Researcher: The target is a DUF4377 domain-containing protein from Winogradskyella, possibly just one domain of it: MKALFIAIFVGFSLLQEPEVFTLEATFIEYEDETFYFEDKDEKQYAFSSQNEVSKNQFDLTKGDFANKKFKIKYVVETEMDDDDEEYEVFKIISLELLK

The starting design is a 79-residue minibinder: NIIEQIIEIIETIVENIIIAIELNEIAFDRIQEIFDGNPGLSEEQREALEILQRNVLKSIVKLGRLKRALRKIQKELRQ

Computed backbone of the complex, before any changes:
């Protein structure tokens, strides 16, 4: 019984897809390995990285995207530090330029 | 020993960083509440609050990175 419940729980966890969030916001700047955005309500957002797909769409580390409005798709992933403490990483996975 | 003393100093710094992050998160939220509750702010006032909120967010990000860097140093000292 116990082994069956553990196997089911582990199997269910492996089948779950990460939740994808959507945000419309203006790109402000890339500073100190962080991407800063502002939405229509002036709320500030910080993203830690772009995946390969979003870099191929718009590489925000290069060029002149400051003050451009995007539809952003992102995921929140958990990483571990060197003391086994969890922290959240916000990763851009898709960008669509809005006008 | 000196190594153990250094580890304890880092732990104190990390504890203070955690408190600073929490206080900055509160400040971030209070600035957002000012935006949400005051549609009549001037353009100058809005720009100042946007800059302030962005700098508060930058502080949170930098403090988090410092905390993780200090934990790495502690791990290296314990080897």
């Amino acid at each position: 019984m116990k082994a069956l419940f553990i196997a089911i729980f582990v199997g269910f966890s492996l089948l779950q897809e990460p939740e994808v969030f959507t945000l419309e916001a203006t790109f402000i700047e890339y500073e100190d390995e962080t991407f800063y955005f502002e939405d229509k309500d002036e709320k500030q957002y910080a993203f830690s990285s772009q995946n390969e797909v979003s870099k191929n769409q718009f590489d925000l580390t290069k060029g002149d995207f400051a003050n451009k409005k995007f539809k952003i798709k992102y995921v929140v992933e958990t990483e571990m530090d060197d003391d086994d403490e969890e922290y959240e990483v916000f990763k851009i996975i898709s960008l669509e330029l809005l006008k | 020993n000196i190594i153990e003393q250094i580890i304890e100093i880092i732990e104190t710094i990390v504890e203070n960083i955690i408190i600073a992050i929490e206080l900055n998160e509160i400040a971030f939220d209070r600035i957002q509440e000012i935006f949400d509750g005051n549609p009549g702010l001037s353009e100058e006032q809005r720009e100042a609050l946007e800059i302030l909120q962005r700098n508060v967010l930058k502080s949170i990000v930098k403090l988090g990175r410092l905390k993780r860097a200090l934990r790495k140093i502690q791990k290296e000292l314990r080897q």

How does it sit?

Modeller: Every structure and binding effect here is computed; no binder has been made or tested. The binder's second helix lies across acidic strands and loops. At its middle, Leu57 rests against target Tyr36, Gln44, Tyr45 and Ala46, with lysines and arginines meeting carboxylates on either side. The first helix adds Phe28, Gln32 and Phe35, along target Glu42 to Gln44.

Researcher: Does L57Y improve or worsen predicted binding?

Modeller: It worsens it. Tyrosine keeps leucine's partners and adds a hydrogen bond to the backbone of target Ala46, but binder Phe28, Gln32 and Phe35 lose contacts. The larger ring may nudge the first helix away.

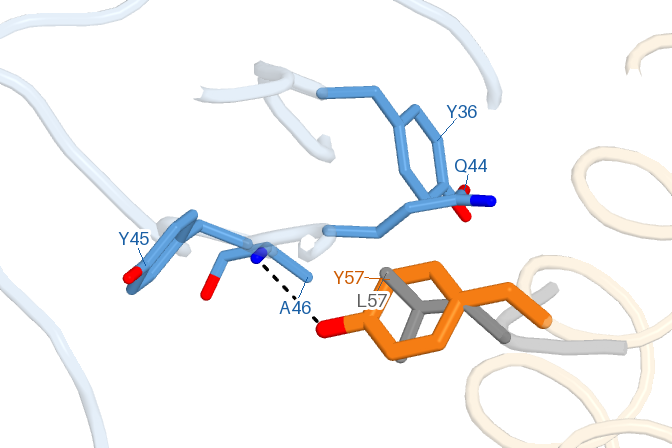
L57Y beside target Tyr36, Gln44, Tyr45 and Ala46, with the old side chain gray, the new one orange and target residues blue. Here and below, any dashes link polar atoms that lie close in one sampled model; a bond that most other predictions lack is treated as absent in the text.

Researcher: Would K75H be a step backward?

Modeller: No, the prediction is more like standing still. Histidine still touches target Asp82 but gives up lysine's salt bridge, so that loop pairing seems dispensable.

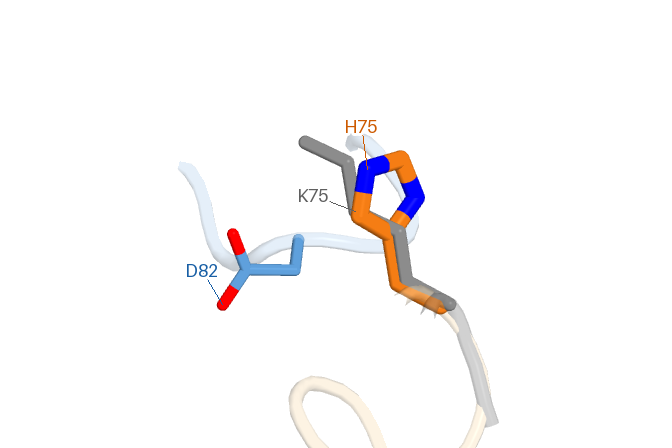
K75H beside target Asp82.

Researcher: Is the variant with K67M and K75N predicted to bind more strongly?

Modeller: No, more weakly. Methionine loses Lys67's salt bridges to target Asp81 and Glu85, while asparagine trades the bridge to target Asp82 for a hydrogen bond to its backbone. Since position 75 tolerates histidine, I suspect K67M, but neither substitution appears alone.

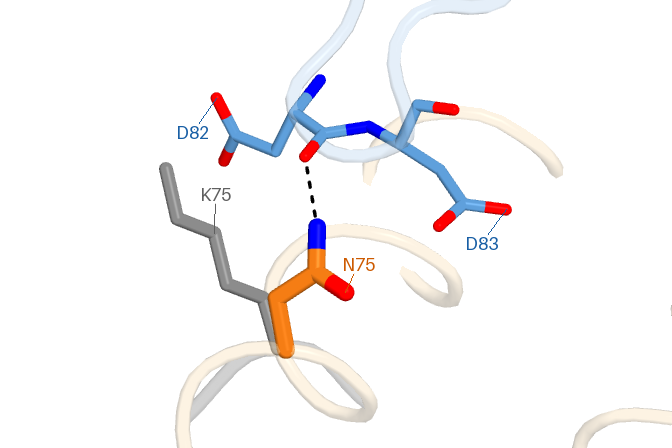
K75N near target Asp82 and Asp83.

Researcher: Is L57K better, worse or the same as the baseline?

Modeller: It is predicted to be worse. Lysine keeps target Gln44 and Tyr45 but loses Tyr36 and Ala46, and binder Arg54 drops its hydrogen bond to target Gln44. Even on an acidic target, this patch probably suits a nonpolar side chain.

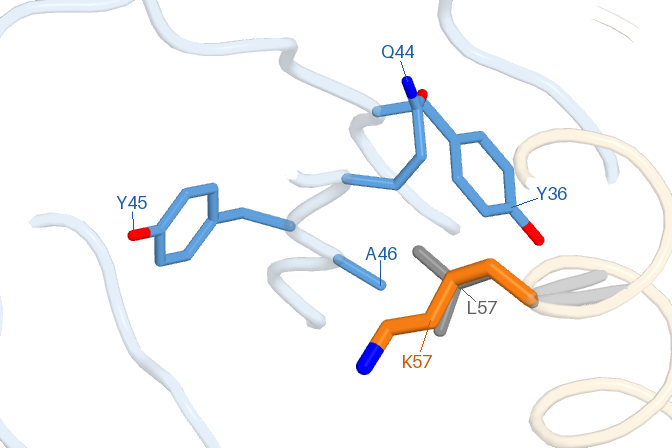
L57K among target Tyr36, Gln44, Tyr45 and Ala46.

Researcher: What would you anticipate from F35L?

Modeller: A predicted improvement, so it becomes the baseline. Both side chains lie against target Glu42 from the first helix. The smaller leucine may fit more comfortably, though the contacts don't explain the gain.

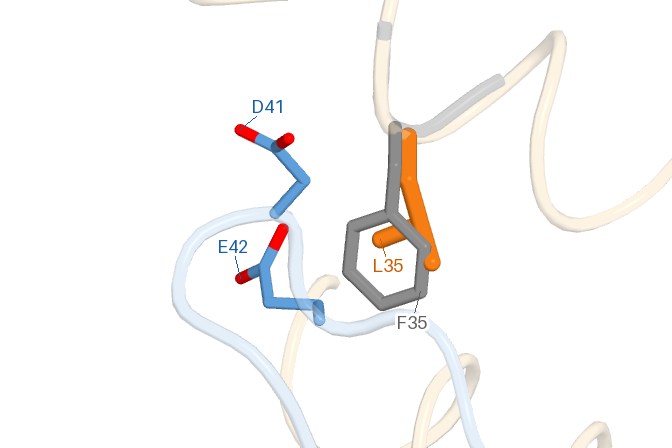
F35L near target Asp41 and Glu42.

Researcher: Does V61A weaken binding?

Modeller: Yes, greatly, in the prediction. Valine only grazes target Thr34, Tyr36 and Ala46. Alanine no longer reaches Ala46, and binder Arg65 loses its hydrogen bond to the backbone of target Glu33. Valine may fill space that matters more than its light contacts suggest.

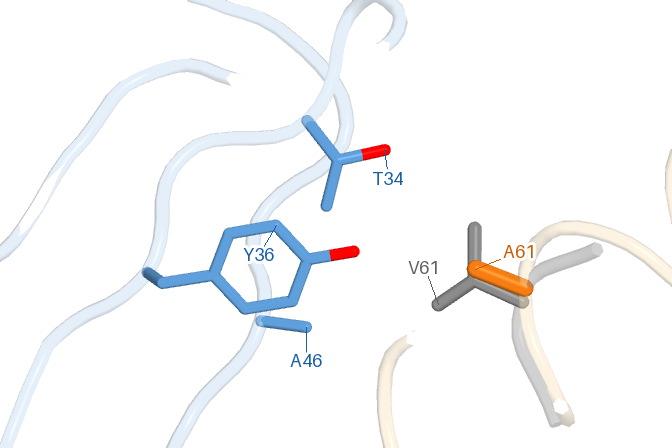
V61A facing target Thr34, Tyr36 and Ala46.

Researcher: Do Q32Y and R54W together improve or worsen binding?

Modeller: They worsen it sharply in the model. Tyrosine loses Gln32's hydrogen bond to the backbone of target Asp41. Tryptophan spreads over target Ile28, Tyr36, Glu38 and Gln44, but lacks arginine's salt bridge to Glu38 and hydrogen bond to Gln44. Binder Phe28, Leu35 and Glu50 also lose contacts. Either substitution could be responsible.

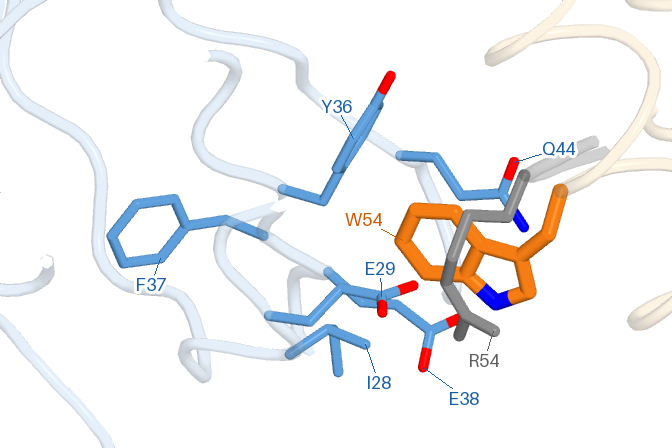
R54W amid target Ile28, Glu29, Tyr36, Phe37, Glu38 and Gln44.

Researcher: Would L57M be a step backward?

Modeller: Yes, predicted binding worsens a great deal. Methionine keeps target Tyr36, Gln44 and Ala46 but misses Tyr45, a small change for such a drop. With tyrosine and lysine also faring worse, leucine's branched shape seems to matter beyond being nonpolar.

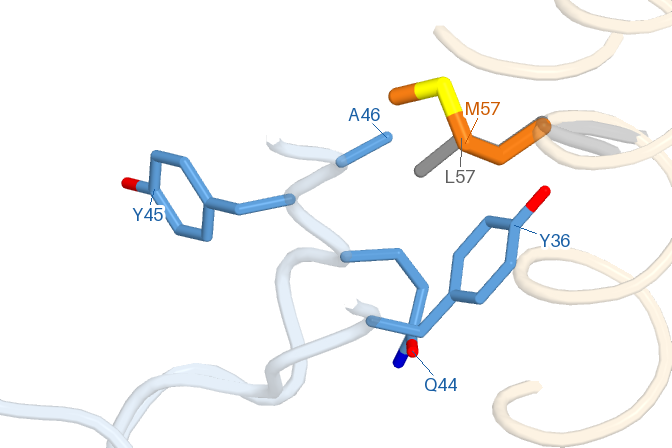
L57M against target Tyr36, Gln44, Tyr45 and Ala46.

Researcher: Is the R54F variant predicted to bind more strongly?

Modeller: No, far more weakly. The ring touches target Ile28, Glu29, Tyr36 and Gln44, and the backbone at 54 hydrogen-bonds to Gln44, but the Glu38 salt bridge disappears. Binder Phe28 and Gln32 lose contacts, while Glu50, Lys62 and Arg65 gain some. An aromatic ring apparently cannot replace arginine's charged tip here.

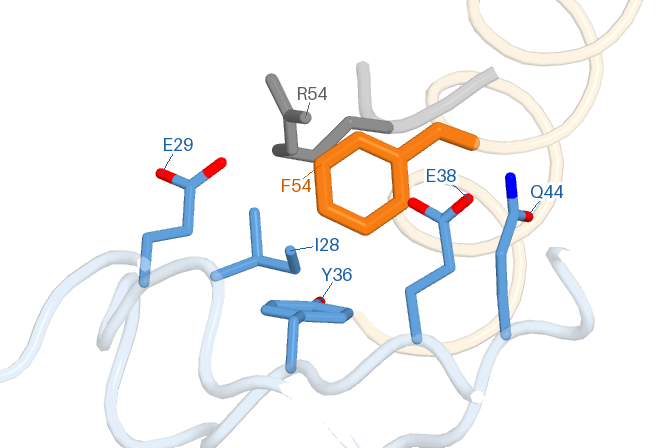
R54F near target Ile28, Glu29, Tyr36, Glu38 and Gln44.

Researcher: How does R46E compare with the baseline?

Modeller: It comes out worse in the prediction. The salt bridge to target Glu42 gives way to neighbouring negative charges, which should repel.

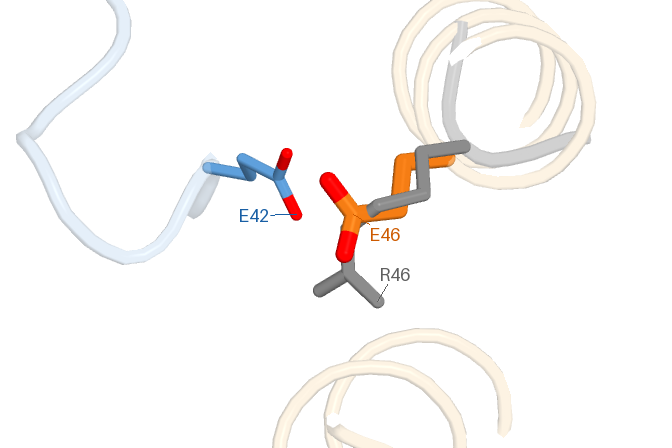
R46E opposite target Glu42.

Researcher: What would you expect from L35M with R65K?

Modeller: A predicted decline. Methionine touches target Glu42 as leucine does. Lysine keeps the bonds to target Asp32 and Thr34 but misses the Glu33 backbone, while binder Lys62 gains a salt bridge to target Glu31. Arginine's broader hydrogen-bonding group may suit that loop, but the substitutions can't be separated.

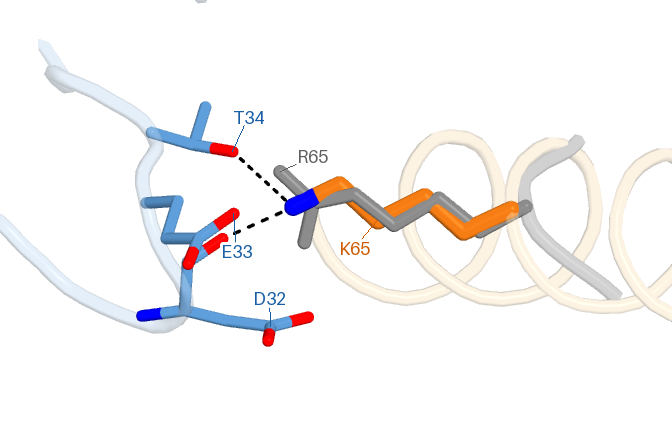
R65K beside target Asp32, Glu33 and Thr34.

Researcher: Does R46F weaken binding?

Modeller: Yes, the computed loss is large. Phenylalanine touches target Glu42 without a salt bridge. Binder Arg65 gains contact with target Glu33, but Gln32 and Leu35 lose their holds on target Asp41 and Glu42. Both replacements at 46 remove the bridge, suggesting it matters; the ring may also disturb the first helix.

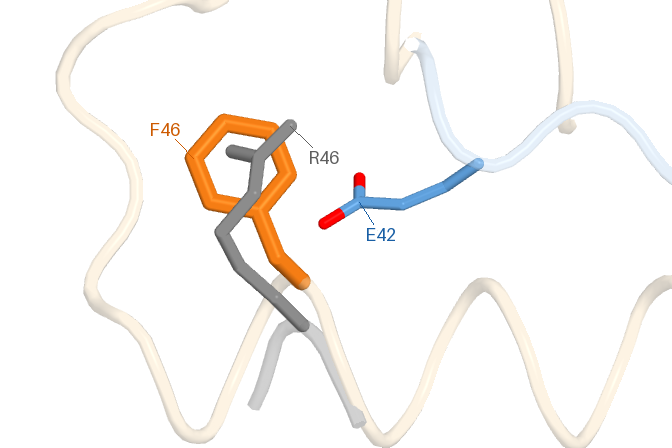
R46F next to target Glu42.

Researcher: Do R71H and Q74L improve or worsen binding?

Modeller: They are predicted to improve it, and both join the baseline. Histidine trades salt bridges with target Asp83 and Glu85 for a hydrogen bond to Asp81, while touching all three. Binder Lys67 loses its bridge to target Asp81, and Arg65 its bond to the target Glu33 backbone. Neither glutamine nor leucine at 74 steadily touches the target, so the contacts leave the gain unexplained.

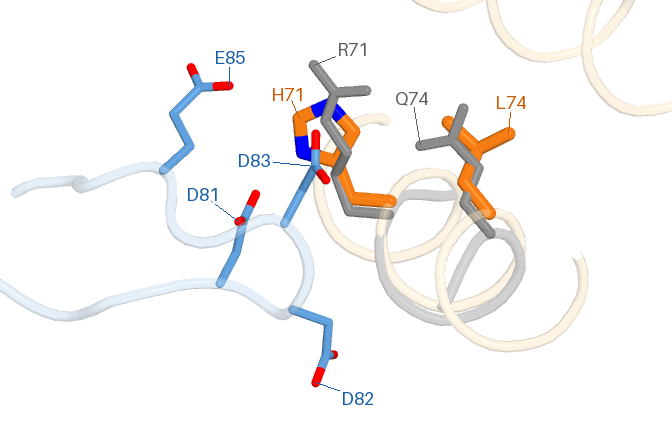
R71H and Q74L with target Asp81, Asp82, Asp83 and Glu85.

Researcher: Would E50R be a step backward?

Modeller: No, a predicted step forward, and it is carried into the baseline. Glutamate sits close to target Glu38 and Glu42, and arginine forms salt bridges with both, probably turning repulsion into attraction.

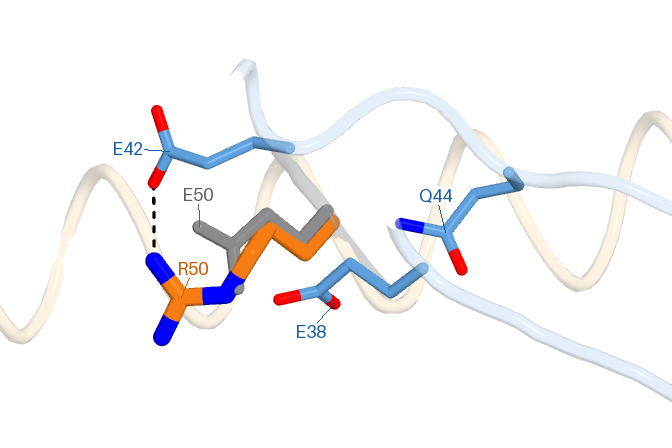
E50R near target Glu38, Glu42 and Gln44.

Researcher: Is the H71R variant predicted to bind more strongly?

Modeller: No, it appears comparable, so histidine stays. Arginine bridges to target Asp81, Asp83 and Glu85 in place of histidine's hydrogen bond, while binder Arg78 loses its bridge to target Asp83. This hints that the earlier paired gain owes more to Q74L, perhaps through helix stability.

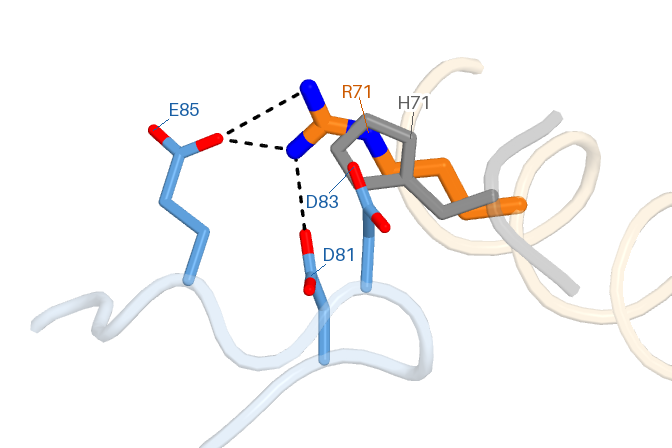
H71R facing target Asp81, Asp83 and Glu85.

Researcher: Is K58F better, worse or the same?

Modeller: Much worse, by prediction. Phenylalanine keeps contact with target Tyr36 but loses the salt bridges to Glu29 and Glu31, likely leaving those carboxylates poorly compensated.

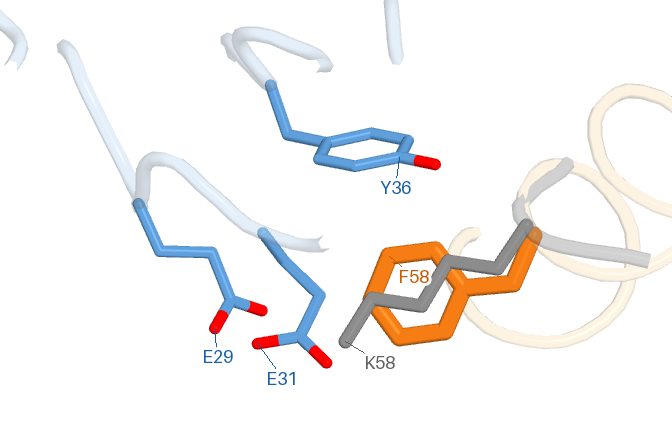
K58F among target Glu29, Glu31 and Tyr36.

Researcher: What would you anticipate from R54S?

Modeller: A decline in predicted binding. Serine only brushes target Gln44 and cannot reach Ile28 or Glu38. Binder Arg50 also loses target Glu38, and Gln53 its bond to the target Gln44 backbone, though Arg50 and Arg65 gain hydrogen bonds. Every replacement at 54 loses the Glu38 bridge, suggesting that both reach and charge matter.

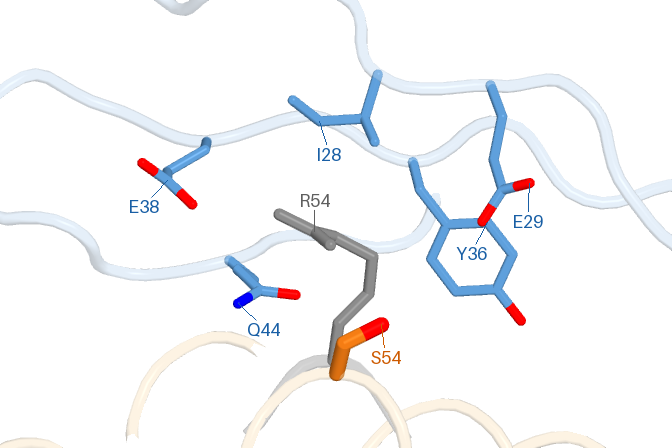
R54S with target Ile28, Glu29, Tyr36, Glu38 and Gln44.

Researcher: Which design is best overall?

Modeller: The one carrying F35L, E50R, R71H and Q74L, predicted to bind far better than the start, with a confidently modelled interface: NIIEQIIEIIETIVENIIIAIELNEIAFDRIQEILDGNPGLSEEQREALRILQRNVLKSIVKLGRLKRALHKILKELRQ

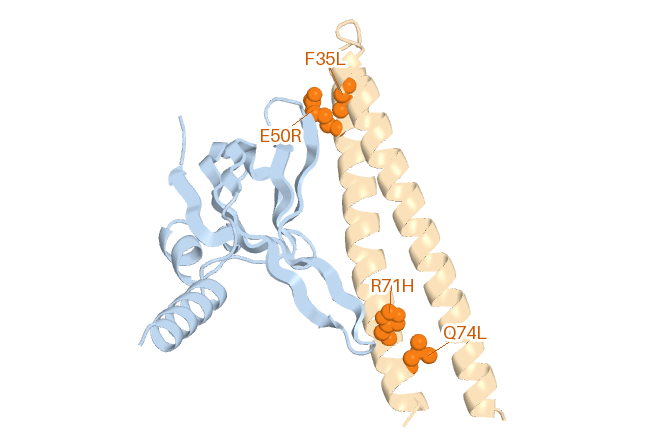
The final complex, with the target pale blue, the binder pale orange and side chains that differ from the start as orange spheres.

Researcher: What does this target want from a binder?

Modeller: The predictions favor a closely fitted nonpolar centre flanked by positive charge. Binder Leu57 suits the patch around target Tyr36 and Tyr45, with valine preferred to alanine at 61. Binder Arg46, Arg50 and Arg54 pair with target Glu38 and Glu42, and Lys58 with target Glu29 and Glu31. On the first helix, leucine at 35 beats phenylalanine.

Evidence for keeping binder Gln32, Arg65 and Lys67, and for adding Leu74, is less direct because they change only in pairs. Positions 71 and 75 accept histidine in place of a full positive charge.

The predictions argue against glutamate at 46 or 50, aromatic rings at 46, 54 or 58, shortening 54 or 61, and reshaping 57.